# Notebook: a helical minibinder on a PemK/MazF family toxin

The surface under study was a greasy groove with a charged rim, on a PemK/MazF family toxin from Paenibacillus, part of a type II toxin-antitoxin system. One wall was a long helix and the other a pair of strands. Everything said here about binding came from computed structure predictions; nothing was measured.

Target sequence: MLILPKDIYEVYREYNDDPSEGKRRPNLVIYVDGDDVYCLPITGTSPNKPPRHKDDYWKLEIEGWRDSQLTKRSWLLVNQAKIIDREDIERIHYIGPLQDEDWERLLLKNEEYENFLIELSKNRRVRSNKRSKSQ

Starting binder, 87 residues: MEELFEFLSAAVSAKTAEGIIDVLKELLREIREYPDSSDDTPDPIEFAIFFIIKIILKFRDYGGDDEVVEELERLLREFKRLLEKLQ

Structure prediction before any mutation:
Amino acid sequence: MLILPKDIYEVYREYNDDPSEGKRRPNLVIYVDGDDVYCLPITGTSPNKPPRHKDDYWKLEIEGWRDSQLTKRSWLLVNQAKIIDREDIERIHYIGPLQDEDWERLLLKNEEYENFLIELSKNRRVRSNKRSKSQ
Amino acid sequence: MEELFEFLSAAVSAKTAEGIIDVLKELLREIREYPDSSDDTPDPIEFAIFFIIKIILKFRDYGGDDEVVEELERLLREFKRLLEKLQ
Repeated sequence: MLILPKDIYEVYREYNDDPSEGKRRPNLVIYVDGDDVYCLPITGTSPNKPPRHKDDYWKLEIEGWRDSQLTKRSWLLVNQAKIIDREDIERIHYIGPLQDEDWERLLLKNEEYENFLIELSKNRRVRSNKRSKSQ
Repeated sequence: MEELFEFLSAAVSAKTAEGIIDVLKELLREIREYPDSSDDTPDPIEFAIFFIIKIILKFRDYGGDDEVVEELERLLREFKRLLEKLQ
């Protein structure tokens, strides 16, 4: 089966701490390298307003979710790349393609996150010498 | 951690694919030589992975050099291995 970037697959994920908490989640394929399929998870849980956790800052709404054949309003978790085995994806349900406009929004959101990390690095350096350890 | 984001900042600011690759190789060396894993270590590695993927996809869209893509895929696998060790 041909697995391509911009395609969305439903993937079953178990939580290691509690196998009964496993659930099916859509995942956007962003790259394929042999048997390694790089994905971003998709959630139906909207970000908190105001944000309470880092994930709330880095959820991107999929505006064309209907055209992508998702069943409800959905958000990409742009800071949580995962690697999934090709065999696991081939056994799971194809949903649909991410629309080009949403892909472009993803690239812009990723650029925002890059800039955020750069500014965070600068602020820690400007705040002076690190007092983390006394050795 | 500060050094990891400094390398990512340099990679984002590089003007050429060769410059980006050189910075990413330096980042790999720093991580391997100083493996102080910390509470927030996966975030920079996950970002490097998506950053590399974004560059590869742009090169493929614009018919870029296959040698550059192959080198970026090699780097991608190295960052994948780092991520797997932390999980």

On the target's helix, Leu106, Leu107, Leu117 and Ile118 offered greasy surface, with Asn110, Glu111 and Glu114 among them. On the strands, Ile30, Tyr31 and Tyr38 continued the groove, and Asp33 and Asp36 made an acidic edge. The binder's third helix ran through the middle, its first helix reached the far end of the target's helix, and its fourth lay along the strands. The starting design was the first incumbent.

## Step 1: F50P

The model suggested that F50P left affinity for the target far lower than before. Phe50, midway along the binder's third helix, had rested against the target's Ile30, Leu40, Leu106 and Asn110. With Pro50 the prediction gave no trustworthy placement, so there were no new contacts to read. Proline tends to break helices, which probably disturbed the binder's central helix as well as removing the ring. The incumbent stayed.

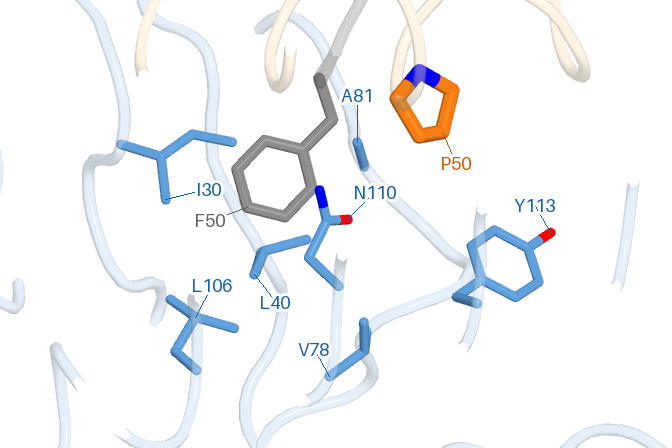
F50P beside the target's Ile30, Leu40, Leu106 and Asn110, with the old side chain in gray, the new one in orange and target residues in blue. Throughout, dashed lines are the polar contacts of just the one model drawn; the text counts only contacts that most of the models share.

## Step 2: K80R

Carrying K80R, the binder was predicted to be greatly improved in binding relative to the incumbent. Residue 80 sits on the fourth helix, at the acidic edge. Lys80 had lain against the target's Asp36 and Ile83 and formed a salt bridge with Asp36; Arg80 did the same. The whole pose shifted, and Phe50 picked up Tyr38 and Ala81. Arginine's broader charged group may suit this edge, but the contacts do not explain so large a gain. K80R was carried forward.

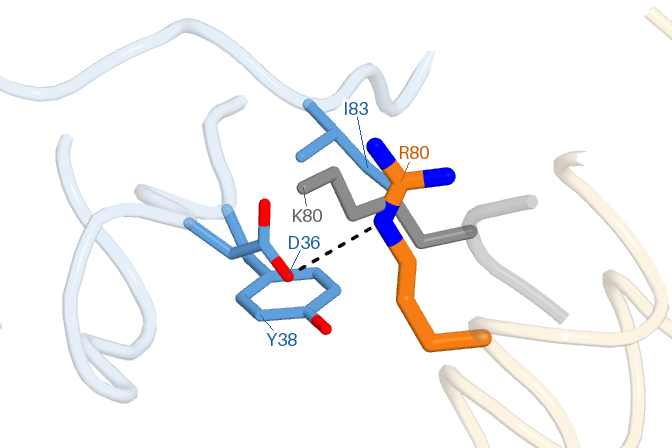
K80R beside the target's Asp36, Tyr38 and Ile83.

## Step 3: F5N and E6W

Following F5N and E6W, the target was predicted to be bound far worse than by the incumbent. Both residues sit on the first helix. Phe5 had touched the target's Ser121, while Glu6 had paired with the positive charge of Arg125. The new pair gave no dependable pose. Asn5 is small and polar where an aromatic ring had been, and Trp6 carries no charge to offer Arg125; either loss could have contributed, and the step cannot separate them. The incumbent stayed.

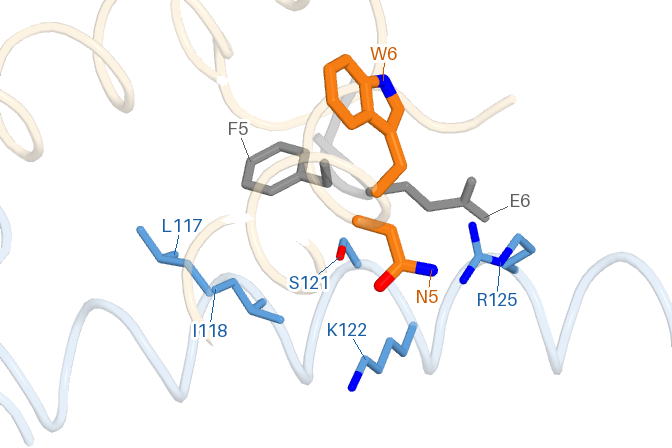
F5N and E6W, laid onto the earlier design's pose, near the target's Leu117, Ile118, Ser121, Lys122 and Arg125.

## Step 4: S37R and K54F

Predicted binding outlook for S37R with K54F: likely positive, by a plain margin. Residue 37, in a loop, had no steady contact with the target before or after. On the third helix, Lys54 had formed a salt bridge with the target's Glu114. Phe54 gave that up and settled against Ile30, Leu107 and Asn110. An aromatic ring probably suits this greasy stretch better than a charge does, though S37R came along with it. Both swaps were carried forward.

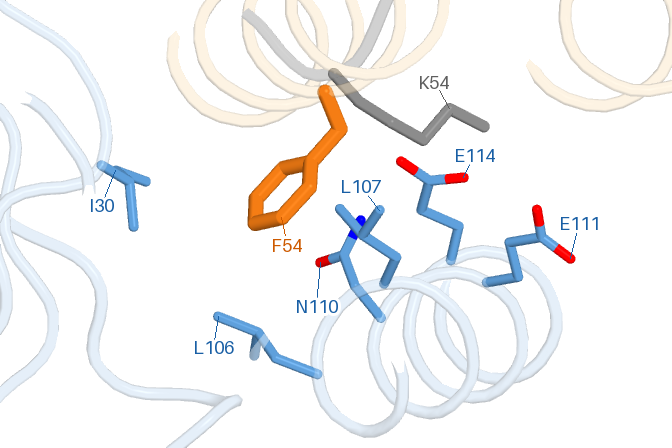
K54F beside the target's Ile30, Leu106, Leu107, Asn110, Glu111 and Glu114.

## Step 5: S9G, I53V and K58R

Against the target, the variant with S9G, I53V and K58R was predicted to perform worse than the incumbent. Residue 9, on the first helix, made only a slight contact with the target's Ile118 either way. Val53 kept all of Ile53's contacts: Ile30, Tyr31 and Tyr38. Lys58 had lain against Glu111 and paired with it, whereas Arg58 paired with Glu114 instead. Glycine may have loosened the first helix, but the contacts do not single out a culprit. The incumbent stayed.

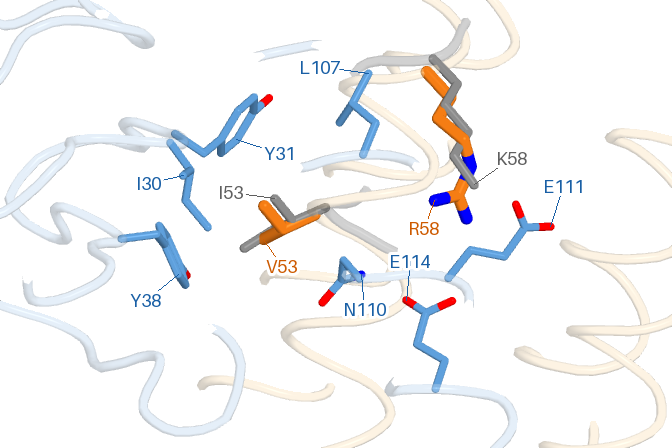
I53V and K58R beside the target's Ile30, Tyr31, Tyr38, Leu107, Asn110, Glu111 and Glu114.

## Step 6: F51I and L57I

With F51I and L57I in place, predicted binding fell. Both residues are on the third helix. Residue 51 stayed against the target's Glu114 after the swap. Ile57 kept Leu57's contact with Trp103 and added Ile30 and Leu107. At the first helix, Phe5 lost Lys122 and Leu8 lost Ile118, while Ser9 gained Ile118. The local contacts looked no poorer, so they do not explain the drop. The incumbent stayed.

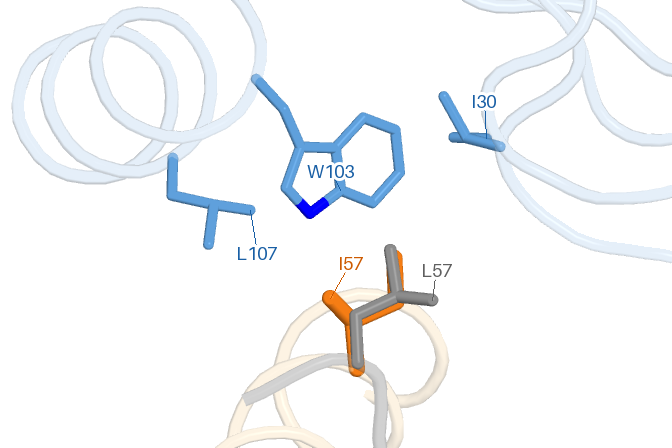
L57I beside the target's Ile30, Trp103 and Leu107.

## Step 7: G64A

The model suggested that G64A left affinity for the target about where it was. Residue 64 lies in the loop between the third and fourth helices, and neither Gly64 nor Ala64 had steady contact with the target. A small change away from the interface would be expected to matter little. The incumbent stayed.

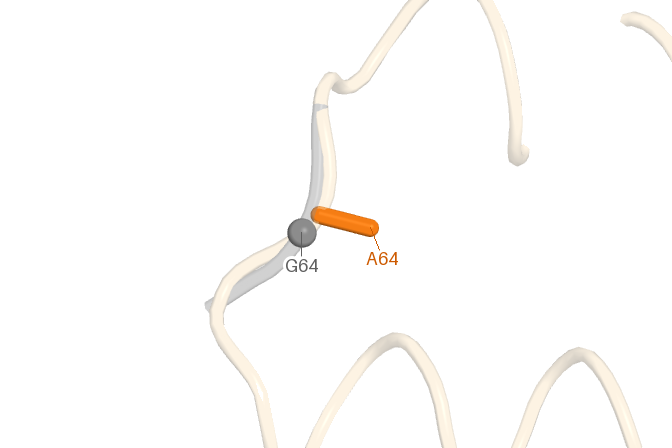
G64A in its loop, with no target residue close enough to be drawn.

## Step 8: R60N and R80Q

Carrying R60N and R80Q, the binder was predicted to be impaired in binding relative to the incumbent. Arg60, near the end of the third helix, had only grazed the target's Tyr31, and Asn60 lost even that. Arg80 had paired with Asp36 and lain against Ile83; Gln80 kept neither contact and made a hydrogen bond to Tyr38. Glutamine has no charge to set against Asp36, a plausible part of the loss. The incumbent stayed.

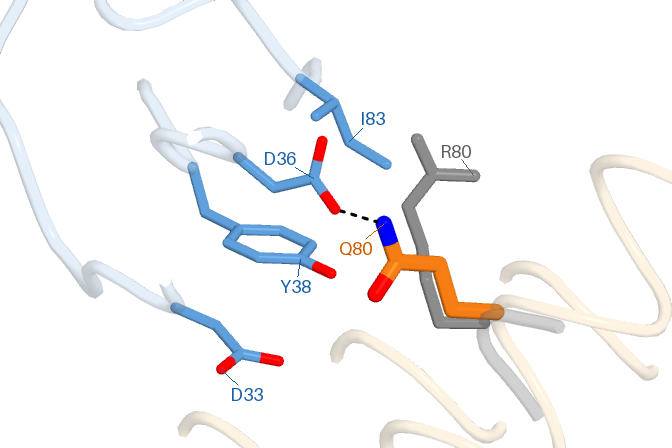
R80Q beside the target's Asp33, Asp36, Tyr38 and Ile83.

## Step 9: F5W, P42I and I53V

Following F5W, P42I and I53V, the target was predicted to be bound better than by the incumbent. Phe5 had touched the target's Ser121 and Lys122, with a hydrogen bond from its backbone to Ser121. Trp5 gave up that bond and Lys122 but reached Ile118. At the start of the third helix, Pro42 had touched Leu117 and Ser121, while Ile42 had no steady contact. Val53 again matched Ile53. Tryptophan's large aromatic surface may suit Ile118, though the gain belongs to the three together. All were carried forward.

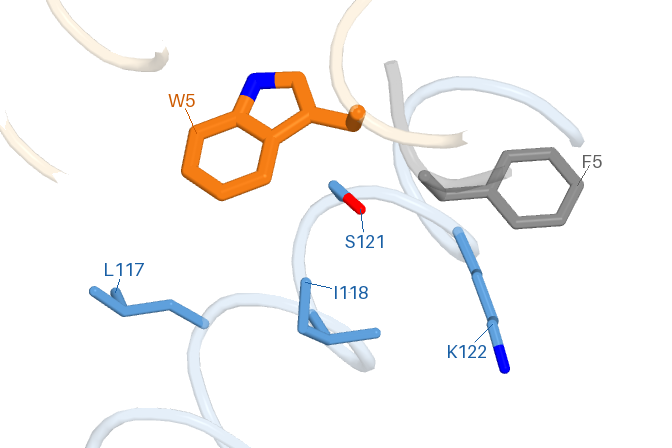
F5W beside the target's Leu117, Ile118, Ser121 and Lys122.

## Step 10: R80M

Predicted binding outlook for R80M: likely negative, and by a large margin. Met80 still touched the target's Ile83 but lost Asp36, both the contact and the salt bridge. Ser9, on the first helix, also let go of Ile118. Swapping a positive charge for a neutral side chain beside an acidic residue is a likely cost, although one lost pairing may not account for the full size of the drop. The incumbent stayed.

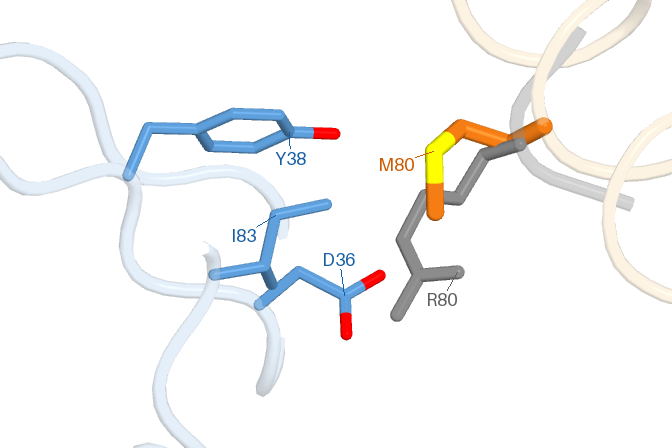
R80M beside the target's Asp36, Tyr38 and Ile83.

## Step 11: I49V, L76E and R80K

Against the target, the variant with I49V, L76E and R80K was predicted to perform far worse than the incumbent. Ile49 had rested on the target's Tyr38, Leu76 on Tyr31 and Tyr38, and Arg80 on Asp36 and Ile83. No reliable pose came back. Glu76 would put a negative charge among aromatic rings near Asp33 and Asp36, which is a likely source of trouble. Lys80 had been present in the starting design, so it seems a less obvious suspect. The incumbent stayed.

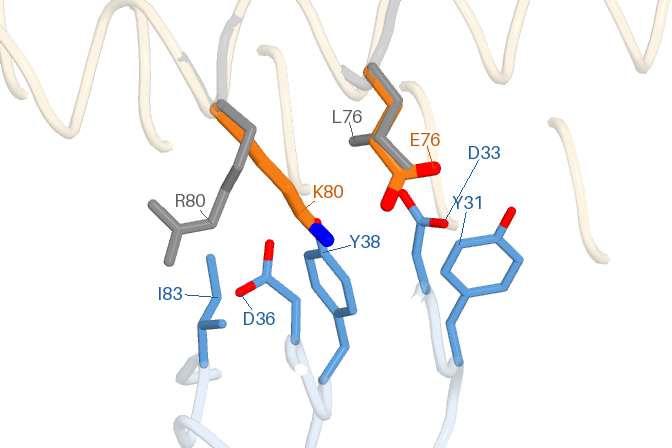
L76E and R80K, laid onto the earlier design's pose, near the target's Tyr31, Asp33, Asp36, Tyr38 and Ile83.

## Step 12: I21V, F47T and L57I

With I21V, F47T and L57I in place, predicted binding fell. Residue 21, on the second helix, had no steady contact with the target in either form. Ile57 kept Leu57's contacts with Ile30 and Trp103. Phe47, on the third helix, had covered Glu114, Leu117 and Ile118, but Thr47 only brushed Leu117. Threonine is much smaller than phenylalanine and has no ring, so the thinner cover there may have hurt. The incumbent stayed.

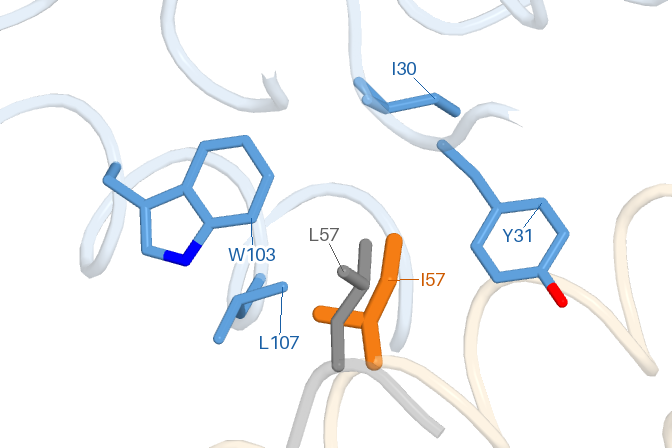
L57I beside the target's Ile30, Tyr31, Trp103 and Leu107.

## Step 13: G19E, L57I and D65P

The model suggested that G19E, L57I and D65P left affinity for the target about where it was. Residues 19, on the second helix, and 65, in a loop, had no steady contact with the target before or after. Ile57 again held Ile30 and Trp103. Leucine and isoleucine are similar in size and greasiness, which fits the level result. The incumbent stayed.

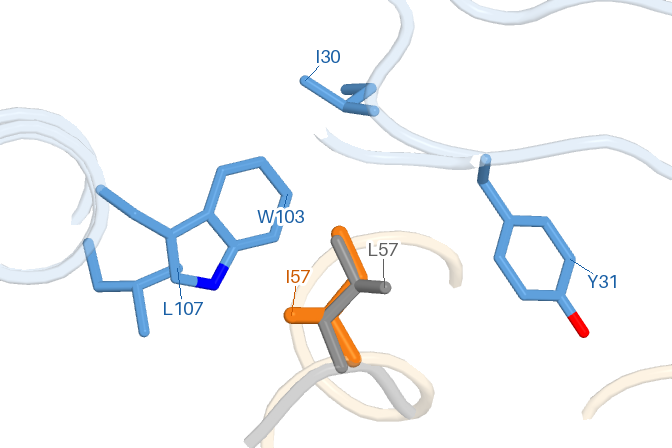
L57I, in the variant with G19E and D65P, beside the target's Ile30, Tyr31, Trp103 and Leu107.

## Step 14: R60V and R80V

Carrying R60V and R80V, the binder was predicted to be about unchanged in binding relative to the incumbent. Val60 lost Arg60's faint contact with the target's Tyr31. Val80 kept Ile83 but lost Asp36 and its salt bridge. That loss had accompanied a large drop with Met80, yet here it did not show. R60V may have compensated, but the contacts do not settle it. The incumbent stayed.

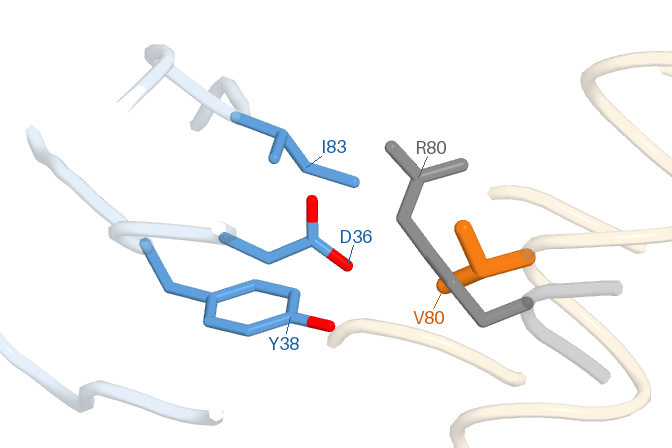
R80V beside the target's Asp36, Tyr38 and Ile83.

## Step 15: F50I and L57F

Following F50I and L57F, the target was predicted to be bound worse than by the incumbent. Phe50 had covered the target's Ile30, Tyr38, Ala81, Lys82 and Ile83; Ile50 kept only Ala81. Phe57 held Trp103 and reached Pro5 and Lys6, but lost Ile30. Isoleucine is smaller and lacks the ring, so it probably left part of the groove uncovered. The incumbent stayed.

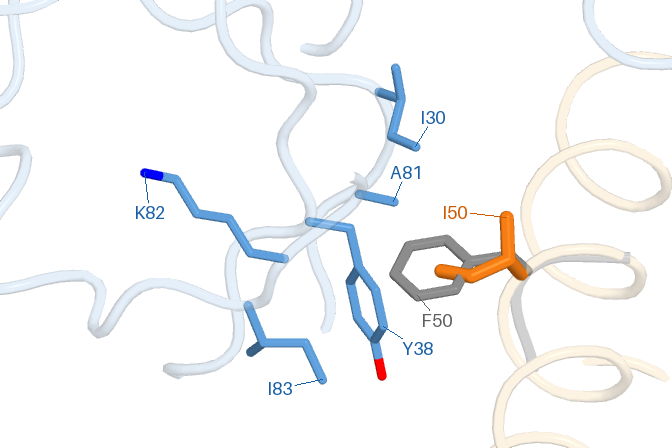
F50I beside the target's Ile30, Tyr38, Ala81, Lys82 and Ile83.

## Step 16: F51A, I56V and L57V

Predicted binding outlook for F51A, I56V and L57V: likely negative. All three residues are on the third helix. Ala51 kept a slight contact with the target's Glu114, Val56 stayed on Tyr31, and Val57 held Ile30 and Trp103 while adding Tyr31. All three swaps removed bulk, a possible cost, but the listed contacts do not explain the fall. The incumbent stayed.

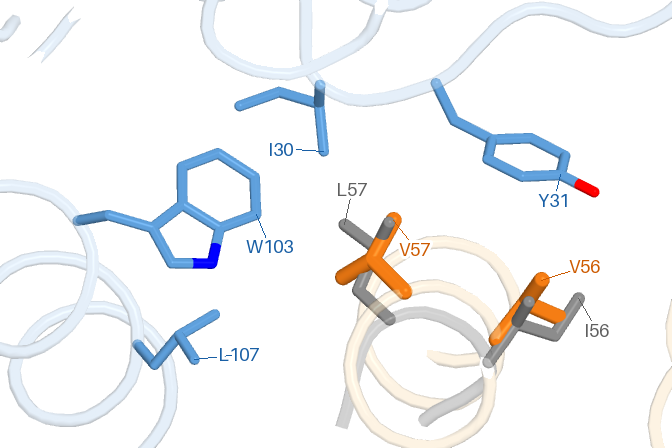
I56V and L57V beside the target's Ile30, Tyr31, Trp103 and Leu107.

## The final design

The best design was the incumbent from step 9: the starting binder with F5W, S37R, P42I, I53V, K54F and K80R. It was predicted to bind far better than the start.

Final sequence: MEELWEFLSAAVSAKTAEGIIDVLKELLREIREYPDRSDDTIDPIEFAIFFIVFIILKFRDYGGDDEVVEELERLLREFRRLLEKLQ

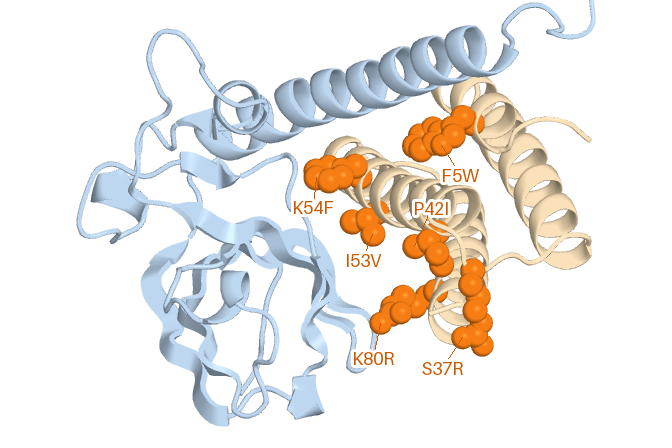
The whole final complex, with the target in pale blue, the binder in pale orange, and the side chains that differ from the start as orange spheres.

## What this target wants from a binder

The predictions favor a greasy, largely aromatic third helix in the groove. Position 50 wants phenylalanine: proline there was very costly, and isoleucine fell in a paired swap. Phenylalanine also looks favored at 54, against Ile30, Leu106 and Leu107, and at 47, against Leu117 and Ile118, though both rest on combined swaps. Position 53 accepts isoleucine or valine. Position 57 seems to tolerate leucine or isoleucine, while phenylalanine and valine appeared only in weaker combinations.

On the first helix, position 5 favors a large aromatic, with tryptophan in the best design. On the fourth, Leu76 belongs against Tyr31 and Tyr38, and a negative charge there is best avoided. Arginine is the safest choice at 80, beside Asp36. Methionine was poor there and glutamine fell in a pair, yet valine held level alongside R60V, so the charge is favored rather than proven essential. Arg77 with Asp33 and Lys58 with Glu111 complete the charged rim; Arg77 was never varied, and Lys58 only within a losing combination.